A surface on which aromatic and aliphatic side chains lie beside acidic and basic ones asks two things of a binder: that it cover the nonpolar groups, and that it accommodate the charges around them. The helical site considered here, on a DUF2383 domain-containing protein from Cystobacterineae, posed this problem to a 70-residue minibinder of two helices joined by a loop. All structures and binding outcomes described below were computed, and none was measured.

The target sequence was: MAQAGKDVETLNSFLRGEISAVETYRQAMGHIEHDVRRRTLEECLKDHEQRVEALKERIRQLDGEPAEGSGVWGVFAKVVQGGADLLGEDKAISALEEGEDKGLRDYEQNAGKVHGDLRRFVRMELLPKQKSTHKKLSHLKHTLH

The starting binder sequence was: SERARRIARLIRRARRAIRAAKRLLRYLYRARRDGDAGDLDPHDIAFLIRFTEKILRLLQAALRRLERMQ

This is the structural model for those sequences.
């Protein structure tokens, strides 16, 4: 596969993760009654939606097709969604925080798979924004104790 | 009663979610064993397994609570 095709695949892997996060946050917010907790989740949801759009734009600039959902990641999101009503608010927030931890590691571990300006995009735009999102939710999780 | 019907609906939803989680885990265990994961790398497989196992345990506990409410 040509290098541009490999870059598109890596960006689409990031995009599928962000789409899964958006879907998961939307489901989780239906079970959050506390106003401060809901506001924090809304901020995190917007963060992920912004990264979805940034990734789609870069993939289009490479003449790639942005993913609309992922196979295994889509199935995983549906498993989380199916359980959200049953697991409750505290468990939903904890699960979201673990997802943010995973998202951060994905950017850290896979930034080197893209080249040139794309590597800078991942390391200088996406990764710092994911760190910010992770910090917001980690703080919220700590207030559950 | 409406409460009884709601509990029954939640039980059916919990059972469906548990089956879906088990199907996903079976696929992931096979993918890890065979190295035939499509677009997943080993770190993705490991994360999905751990998280889905955790969700499955929580769903099974929730189902047991719901069954006691019948």
């Amino acid at each position: 596969m040509a290098q541009a095709g490999k870059d598109v695949e890596t960006l689409n892997s990031f995009l599928r993760g962000e789409i899964s996060a958006v879907e998961t946050y939307r489901q989780a917010m239906g079970h959050i009654e506390h106003d401060v907790r809901r506001r924090t989740l809304e901020e995190c949801l917007k963060d992920h939606e912004q990264r979805v759009e940034a990734l789609k734009e870069r993939i289009r600039q490479l003449d790639g097709e942005p993913a609309e959902g992922s196979g295994v990641w889509g199935v995983f999101a549906k498993v989380v969604q199916g359980g959200a009503d049953l697991l409750g608010e505290d468990k939903a927030i904890s699960a979201l925080e673990e997802g943010e931890d995973k998202g951060l590691r994905d950017y850290e571990q896979n930034a080197g798979k893209v080249h040139g300006d794309l590597r800078r995009f991942v390391r200088m735009e996406l990764l710092p924004k994911q760190k910010s999102t992770h910090k917001k939710l980690s703080h919220l999780k700590h207030t559950l104790h | 009663s409406e409460r009884a019907r709601r509990i029954a609906r939640l039980i059916r939803r919990a059972r469906r979610a548990i089956r879906a989680a088990k199907r996903l885990l079976r696929y992931l265990y096979r993918a890890r064993r065979d190295g035939d994961a499509g677009d997943l790398d080993p770190h993705d497989i490991a994360f999905l397994i751990r998280f889905t196992e955790k969700i499955l345990r929580l769903l099974q506990a929730a189902l047991r609570r719901l069954e006691r409410m019948q």

Each candidate was made from the best design so far, termed the reference, and compared with it. The starting binder served as the initial reference, and edits always refer to binder residues.

The first candidate, K54Y, replaced a helix 2 lysine that formed a salt bridge with target E98. Predicted binding was essentially unchanged, and the edit was not kept. The tyrosine gave up the ion pair and only grazed target K91, which suggested that this bridge was dispensable.

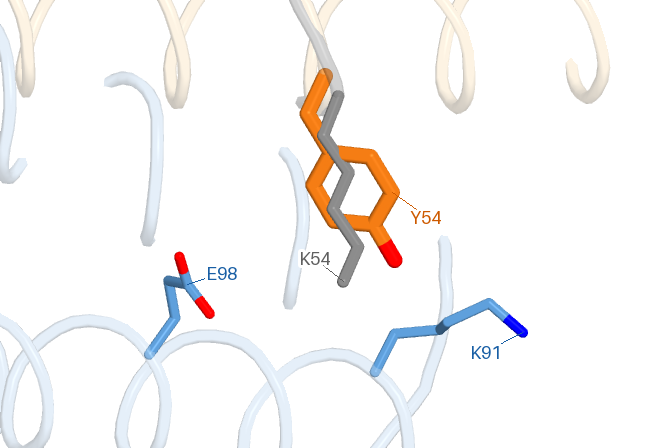
K54Y beside target K91 and E98, with the old side chain in gray, the new one in orange and target residues in blue. The close-ups each come from a single predicted structure, whose polar contacts are dashed; the description keeps to bonds found in a majority of the models.

L48W enlarged a helix 2 leucine that rested against target W73 and F76. The calculation disfavored this candidate. It could not be placed on the target with confidence, so its contacts were unknown, but the indole may have been too bulky for the space beside the two aromatic rings.

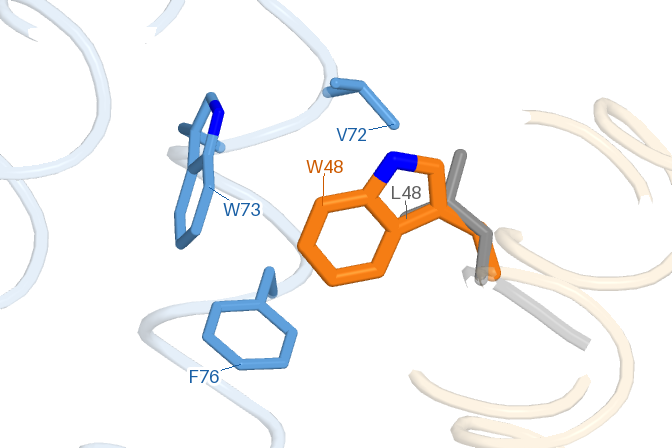
L48W shown with target V72, W73 and F76.

In helix 1, L28M altered a residue that lay just within reach of target V72. The candidate came out level with the reference. Methionine remained equally peripheral, and contacts gained elsewhere, from binder F51 to target E98 and binder L59 to target L87, brought no evident advantage.

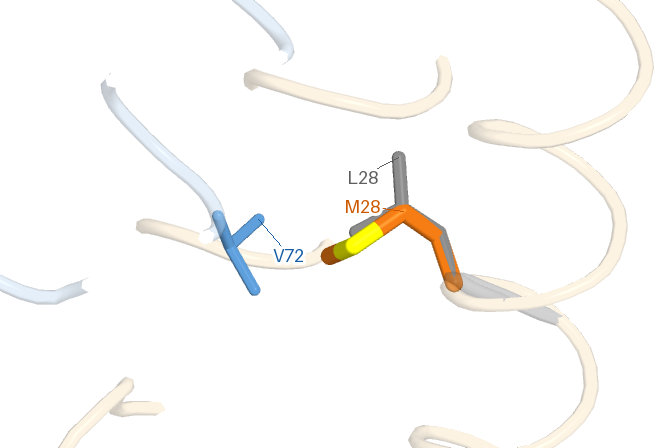
L28M near target V72, with the old binder laid onto the new pose.

The loop edit D39S removed an aspartate in marginal contact with target R16. It was expected neither to help nor to hurt. Serine brushed the same arginine, implying that the negative charge had contributed little.

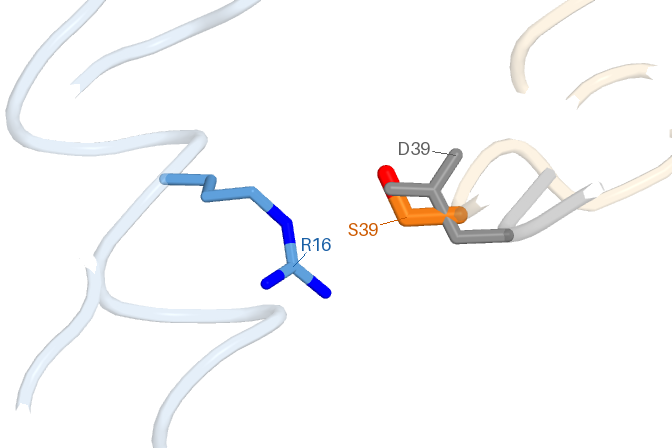
D39S and the neighbouring target residue R16.

R65M exchanged a helix 2 arginine that had no persistent contact with the target. The prediction hardly moved. Methionine likewise found no partner, as would be expected outside the interface, although binder D39 and L59 now met target R16 and L87, respectively.

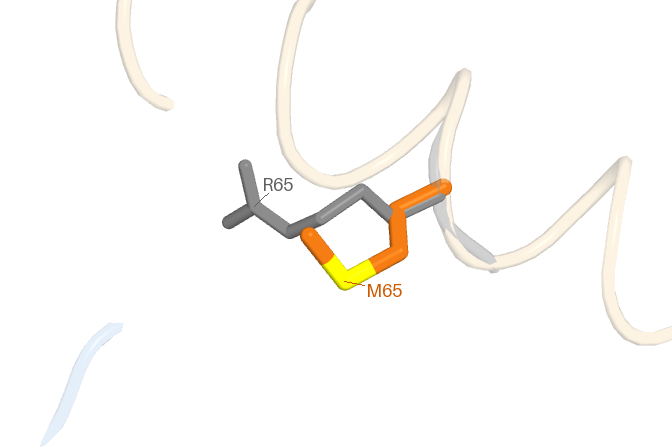
R65M, with the old binder laid onto the new pose and no target residue close enough to be drawn.

D39L returned to the loop aspartate at the fringe of target R16, this time with a hydrophobic replacement. The calculation showed no preference between candidate and reference. Leucine made only glancing contact with target R16 and G69. With acidic, small polar and aliphatic residues faring alike, the position appeared too loosely engaged to discriminate among them.

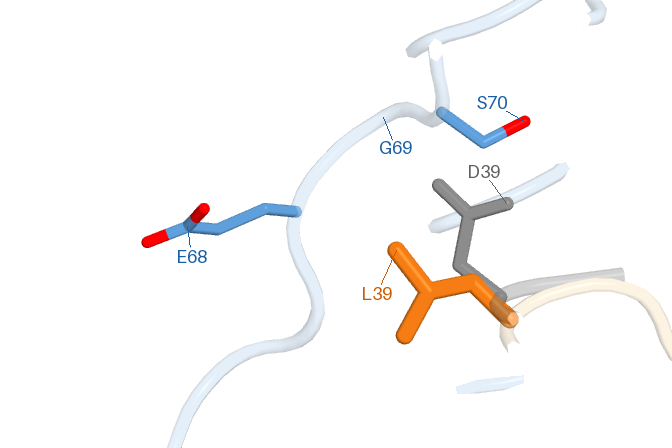
D39L with target E68, G69 and S70, the old binder being superimposed on the new pose.

L48E introduced a carboxylate where the helix 2 leucine met target W73 and F76. The result was a poorer predicted binder, for which no reliable binding geometry emerged. Desolvating a charge against aromatic rings would probably be costly. Taken with the tryptophan variant, this suggested that the position required both nonpolar character and moderate size.

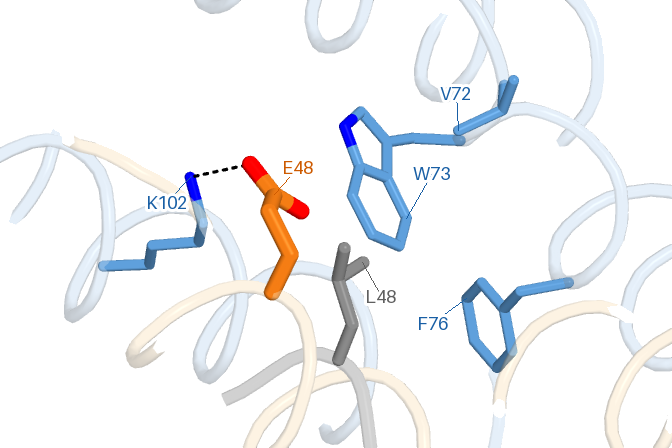
L48E shown with target V72, W73, F76 and K102.

Y27R+R50E changed a helix 1 tyrosine that lay against target V72 and a helix 2 arginine that sat near the like charge of target R105. Together the edits left predicted binding about where it had been. Binder R27 only skimmed target V72 and V75, binder E50 had no stable partner, and binder L24 lost contact with target F76. Relief of repulsion may have offset poorer packing, but the two effects were not separated.

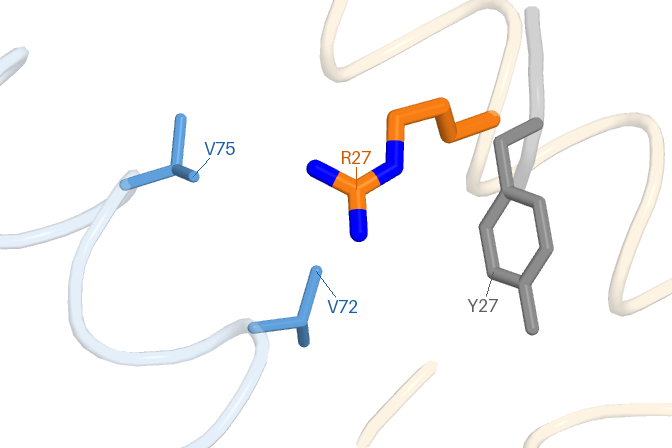
The Y27R edit beside target V72 and V75.

L40V shortened a loop leucine that contacted both V72 and W73 of the target. This candidate was neither favored nor disfavored, so the starting binder remained the reference. Valine held on to target V72 alone, while binder D39 reached target S70 and binder L59 reached target L87, gains that may have compensated for the shorter side chain.

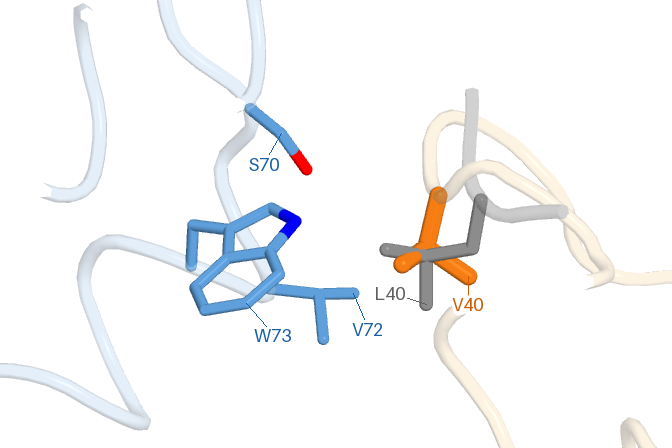
L40V with target S70, V72 and W73, the old binder being laid onto the new pose.

K54M substituted an uncharged chain of similar length for the helix 2 lysine paired with target E98. No appreciable change in binding was predicted. Methionine lay along target A95 and E98, and binder R13 gained contact with target L86. As with tyrosine, losing the salt bridge appeared to cost little.

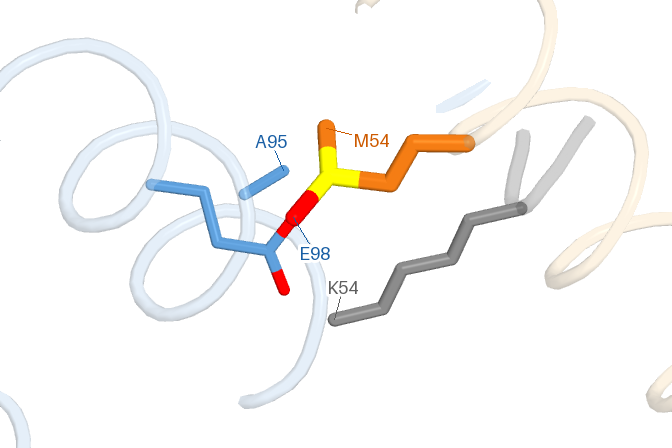
K54M alongside target A95 and E98.

Further along helix 2, L58D put an acid in place of a leucine that leaned on target L87. The edit was predicted to improve binding, and the candidate became the reference. Aspartate preserved that contact and added a salt bridge to target K91, the likeliest source of the gain at this boundary between nonpolar and charged surface. Elsewhere, binder D39 formed a hydrogen bond to target S70, while target E98 gained a salt bridge from binder R50 and contact with binder F51.

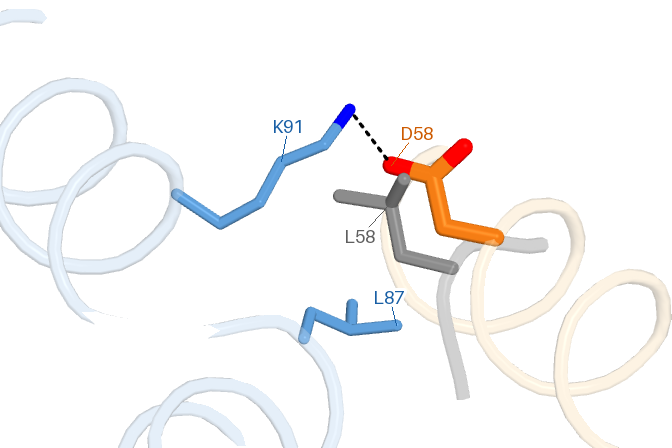
L58D with target L87 and K91.

On this background, F51V reduced a helix 2 phenylalanine that touched target F76, A95 and E98. The candidate came out far ahead in the prediction and was carried forward. Valine still met target F76 and E98 but no longer A95, and the hydrogen bond from binder D39 to target S70 disappeared. These contacts did not explain so large a gain. One possibility was that the ring had crowded the interface and the smaller residue let the helix sit more comfortably.

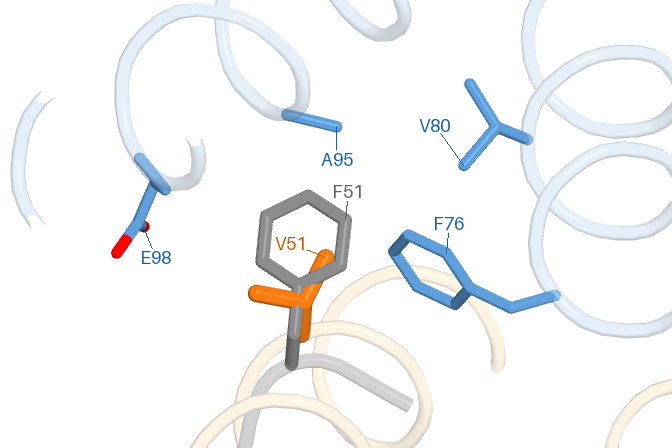
F51V among target F76, V80, A95 and E98.

D41T+H43S altered a loop aspartate in slight contact with target S13 and a histidine early in helix 2 that just reached target K102 and Q109. The calculation favored the pair, and both joined L58D and F51V in the reference. Threonine stayed at the margin of target S13, whereas serine formed a hydrogen bond to target D106. That bond offered a plausible explanation, but neither edit was tested alone, so neither could be given the credit.

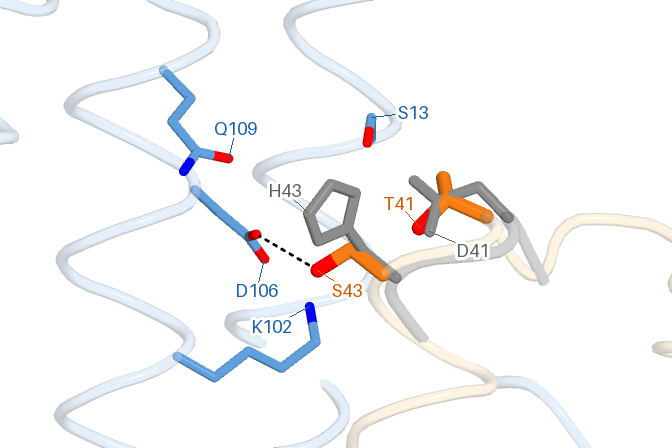
D41T+H43S shown with target S13, K102, D106 and Q109.

L28E placed a charge at the helix 1 position bordering target V72. Predicted binding was comparable to that of the reference, which was retained. Glutamate made no lasting target contact; binder L24 gained contact with target V79, and binder R13 lost its salt bridge to target D85. As with methionine here, the result was consistent with a position at the edge of the interface.

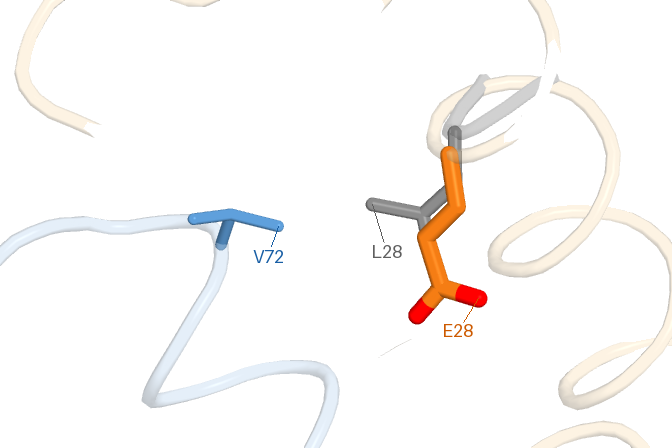
L28E in the vicinity of target V72.

V51Y installed an aromatic ring in place of the helix 2 valine adjoining target F76 and E98. This edit was predicted to impair binding severely. Yet the tyrosine contacted target F76, A95 and E98 and hydrogen-bonded to the backbone of target K91 and A95, so the richer contacts were no guide to the outcome. Since phenylalanine and tyrosine both ranked well below valine, excess bulk was the simplest inference.

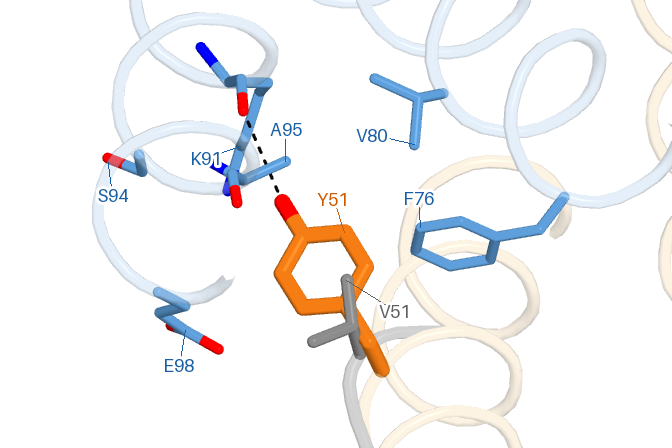
V51Y surrounded by target F76, V80, K91, S94, A95 and E98.

D44E added a methylene to a helix 2 aspartate that lay against target W73 and K102, forming a salt bridge with the lysine despite the nearby negative charge of target D106. The candidate came out behind in the prediction. Glutamate still touched target W73 and K102 and avoided the close approach of like charges, but the salt bridge was gone. The shorter acid probably held its carboxylate at a better distance for ion pairing.

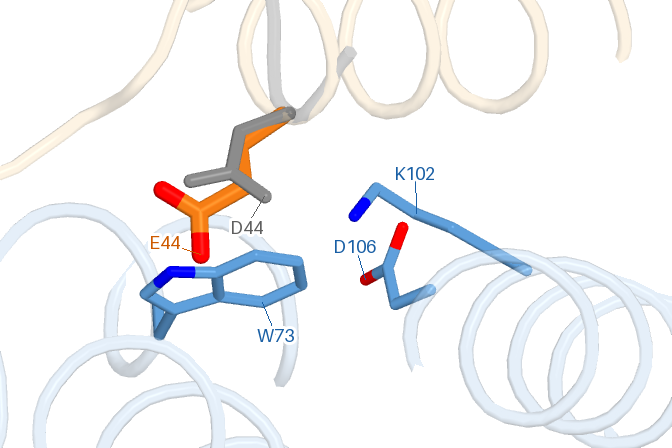
D44E with target W73, K102 and D106.

L40K+F47L changed the loop leucine next to target V72 and W73, together with a helix 2 phenylalanine that in the reference spanned target W73, F76, E98, G99 and K102. The combination was a much poorer predicted binder. Binder K40 kept only target V72, and binder L47 lost both target aromatics while retaining its other partners; binder V51 gained contact with target A95. Uncovering the aromatic patch was a likely cause, though the penalty could not be assigned to either edit, and L40V had earlier given up target W73 without evident cost.

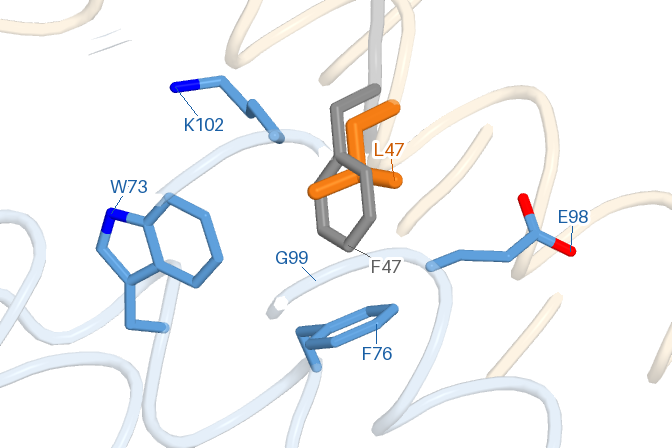
The F47L edit among target W73, F76, E98, G99 and K102.

R13K exchanged one base for another in helix 1, where arginine formed a salt bridge with target D85 and touched target L86. The calculation was indifferent, and the edit was not adopted. Lysine kept both interactions and also lay against the aspartate, suggesting that either cation could serve.

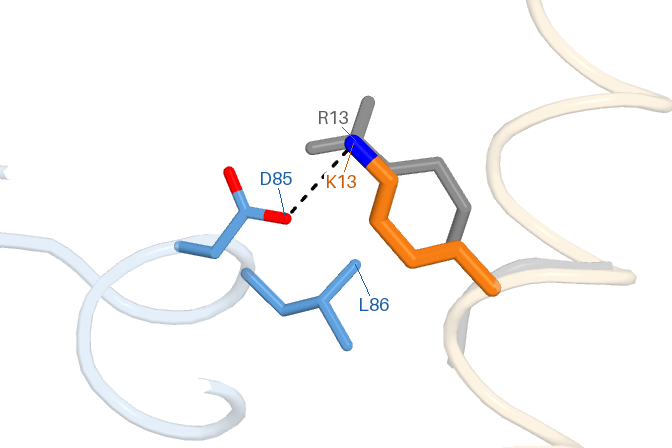
R13K next to target D85 and L86.

The best design overall carried D41T+H43S+F51V+L58D. It was a far better predicted binder than the starting design, and its interface was modelled with confidence.

Its sequence was: SERARRIARLIRRARRAIRAAKRLLRYLYRARRDGDAGDLTPSDIAFLIRVTEKILRDLQAALRRLERMQ

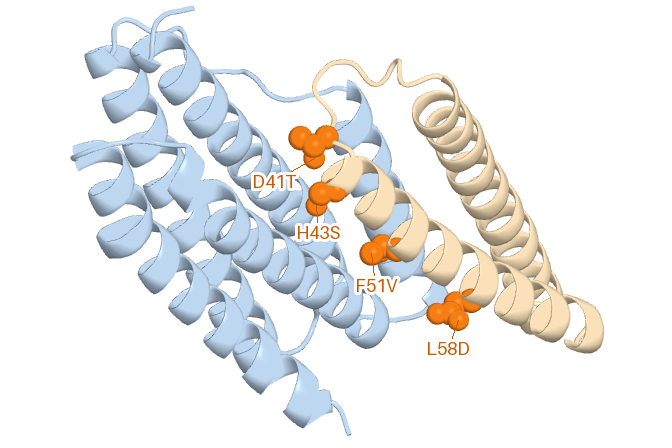
The whole final complex, with the target in pale blue, the binder in pale orange and the side chains that differ from the start as orange spheres.

Taken together, the predictions favored a binder that covered the target's nonpolar surface with side chains of well-matched size, mostly from helix 2. Binder F47 and L48 lay over target W73 and F76, and binder I55 and L59 continued the cover across target V79, V80, L86 and L87. From helix 1 and the loop, binder L24, Y27 and L40 enclosed the stretch from target V72 to F76. The clearest preferences were for a medium aliphatic residue at binder position 48 and a small one at 51. An aromatic residue at 47 with a nonpolar one at 40 was supported only jointly, and the roles of positions 24, 55 and 59 rested on modelled contacts alone.

Around this core, the predictions favored short polar side chains placed to meet the target's charges: aspartate at binder position 44 for target K102, aspartate at 58 for target K91 and, in combination with threonine at 41, serine at 43 for target D106. Binder position 13 accepted either arginine or lysine opposite target D85, while positions 28, 39, 54 and 65 tolerated every replacement tried. The binder changes to avoid, by these calculations, were an aromatic ring at 51, a bulky or acidic residue at 48, a longer acid at 44, and the combined withdrawal of positions 40 and 47 from the target's aromatic patch.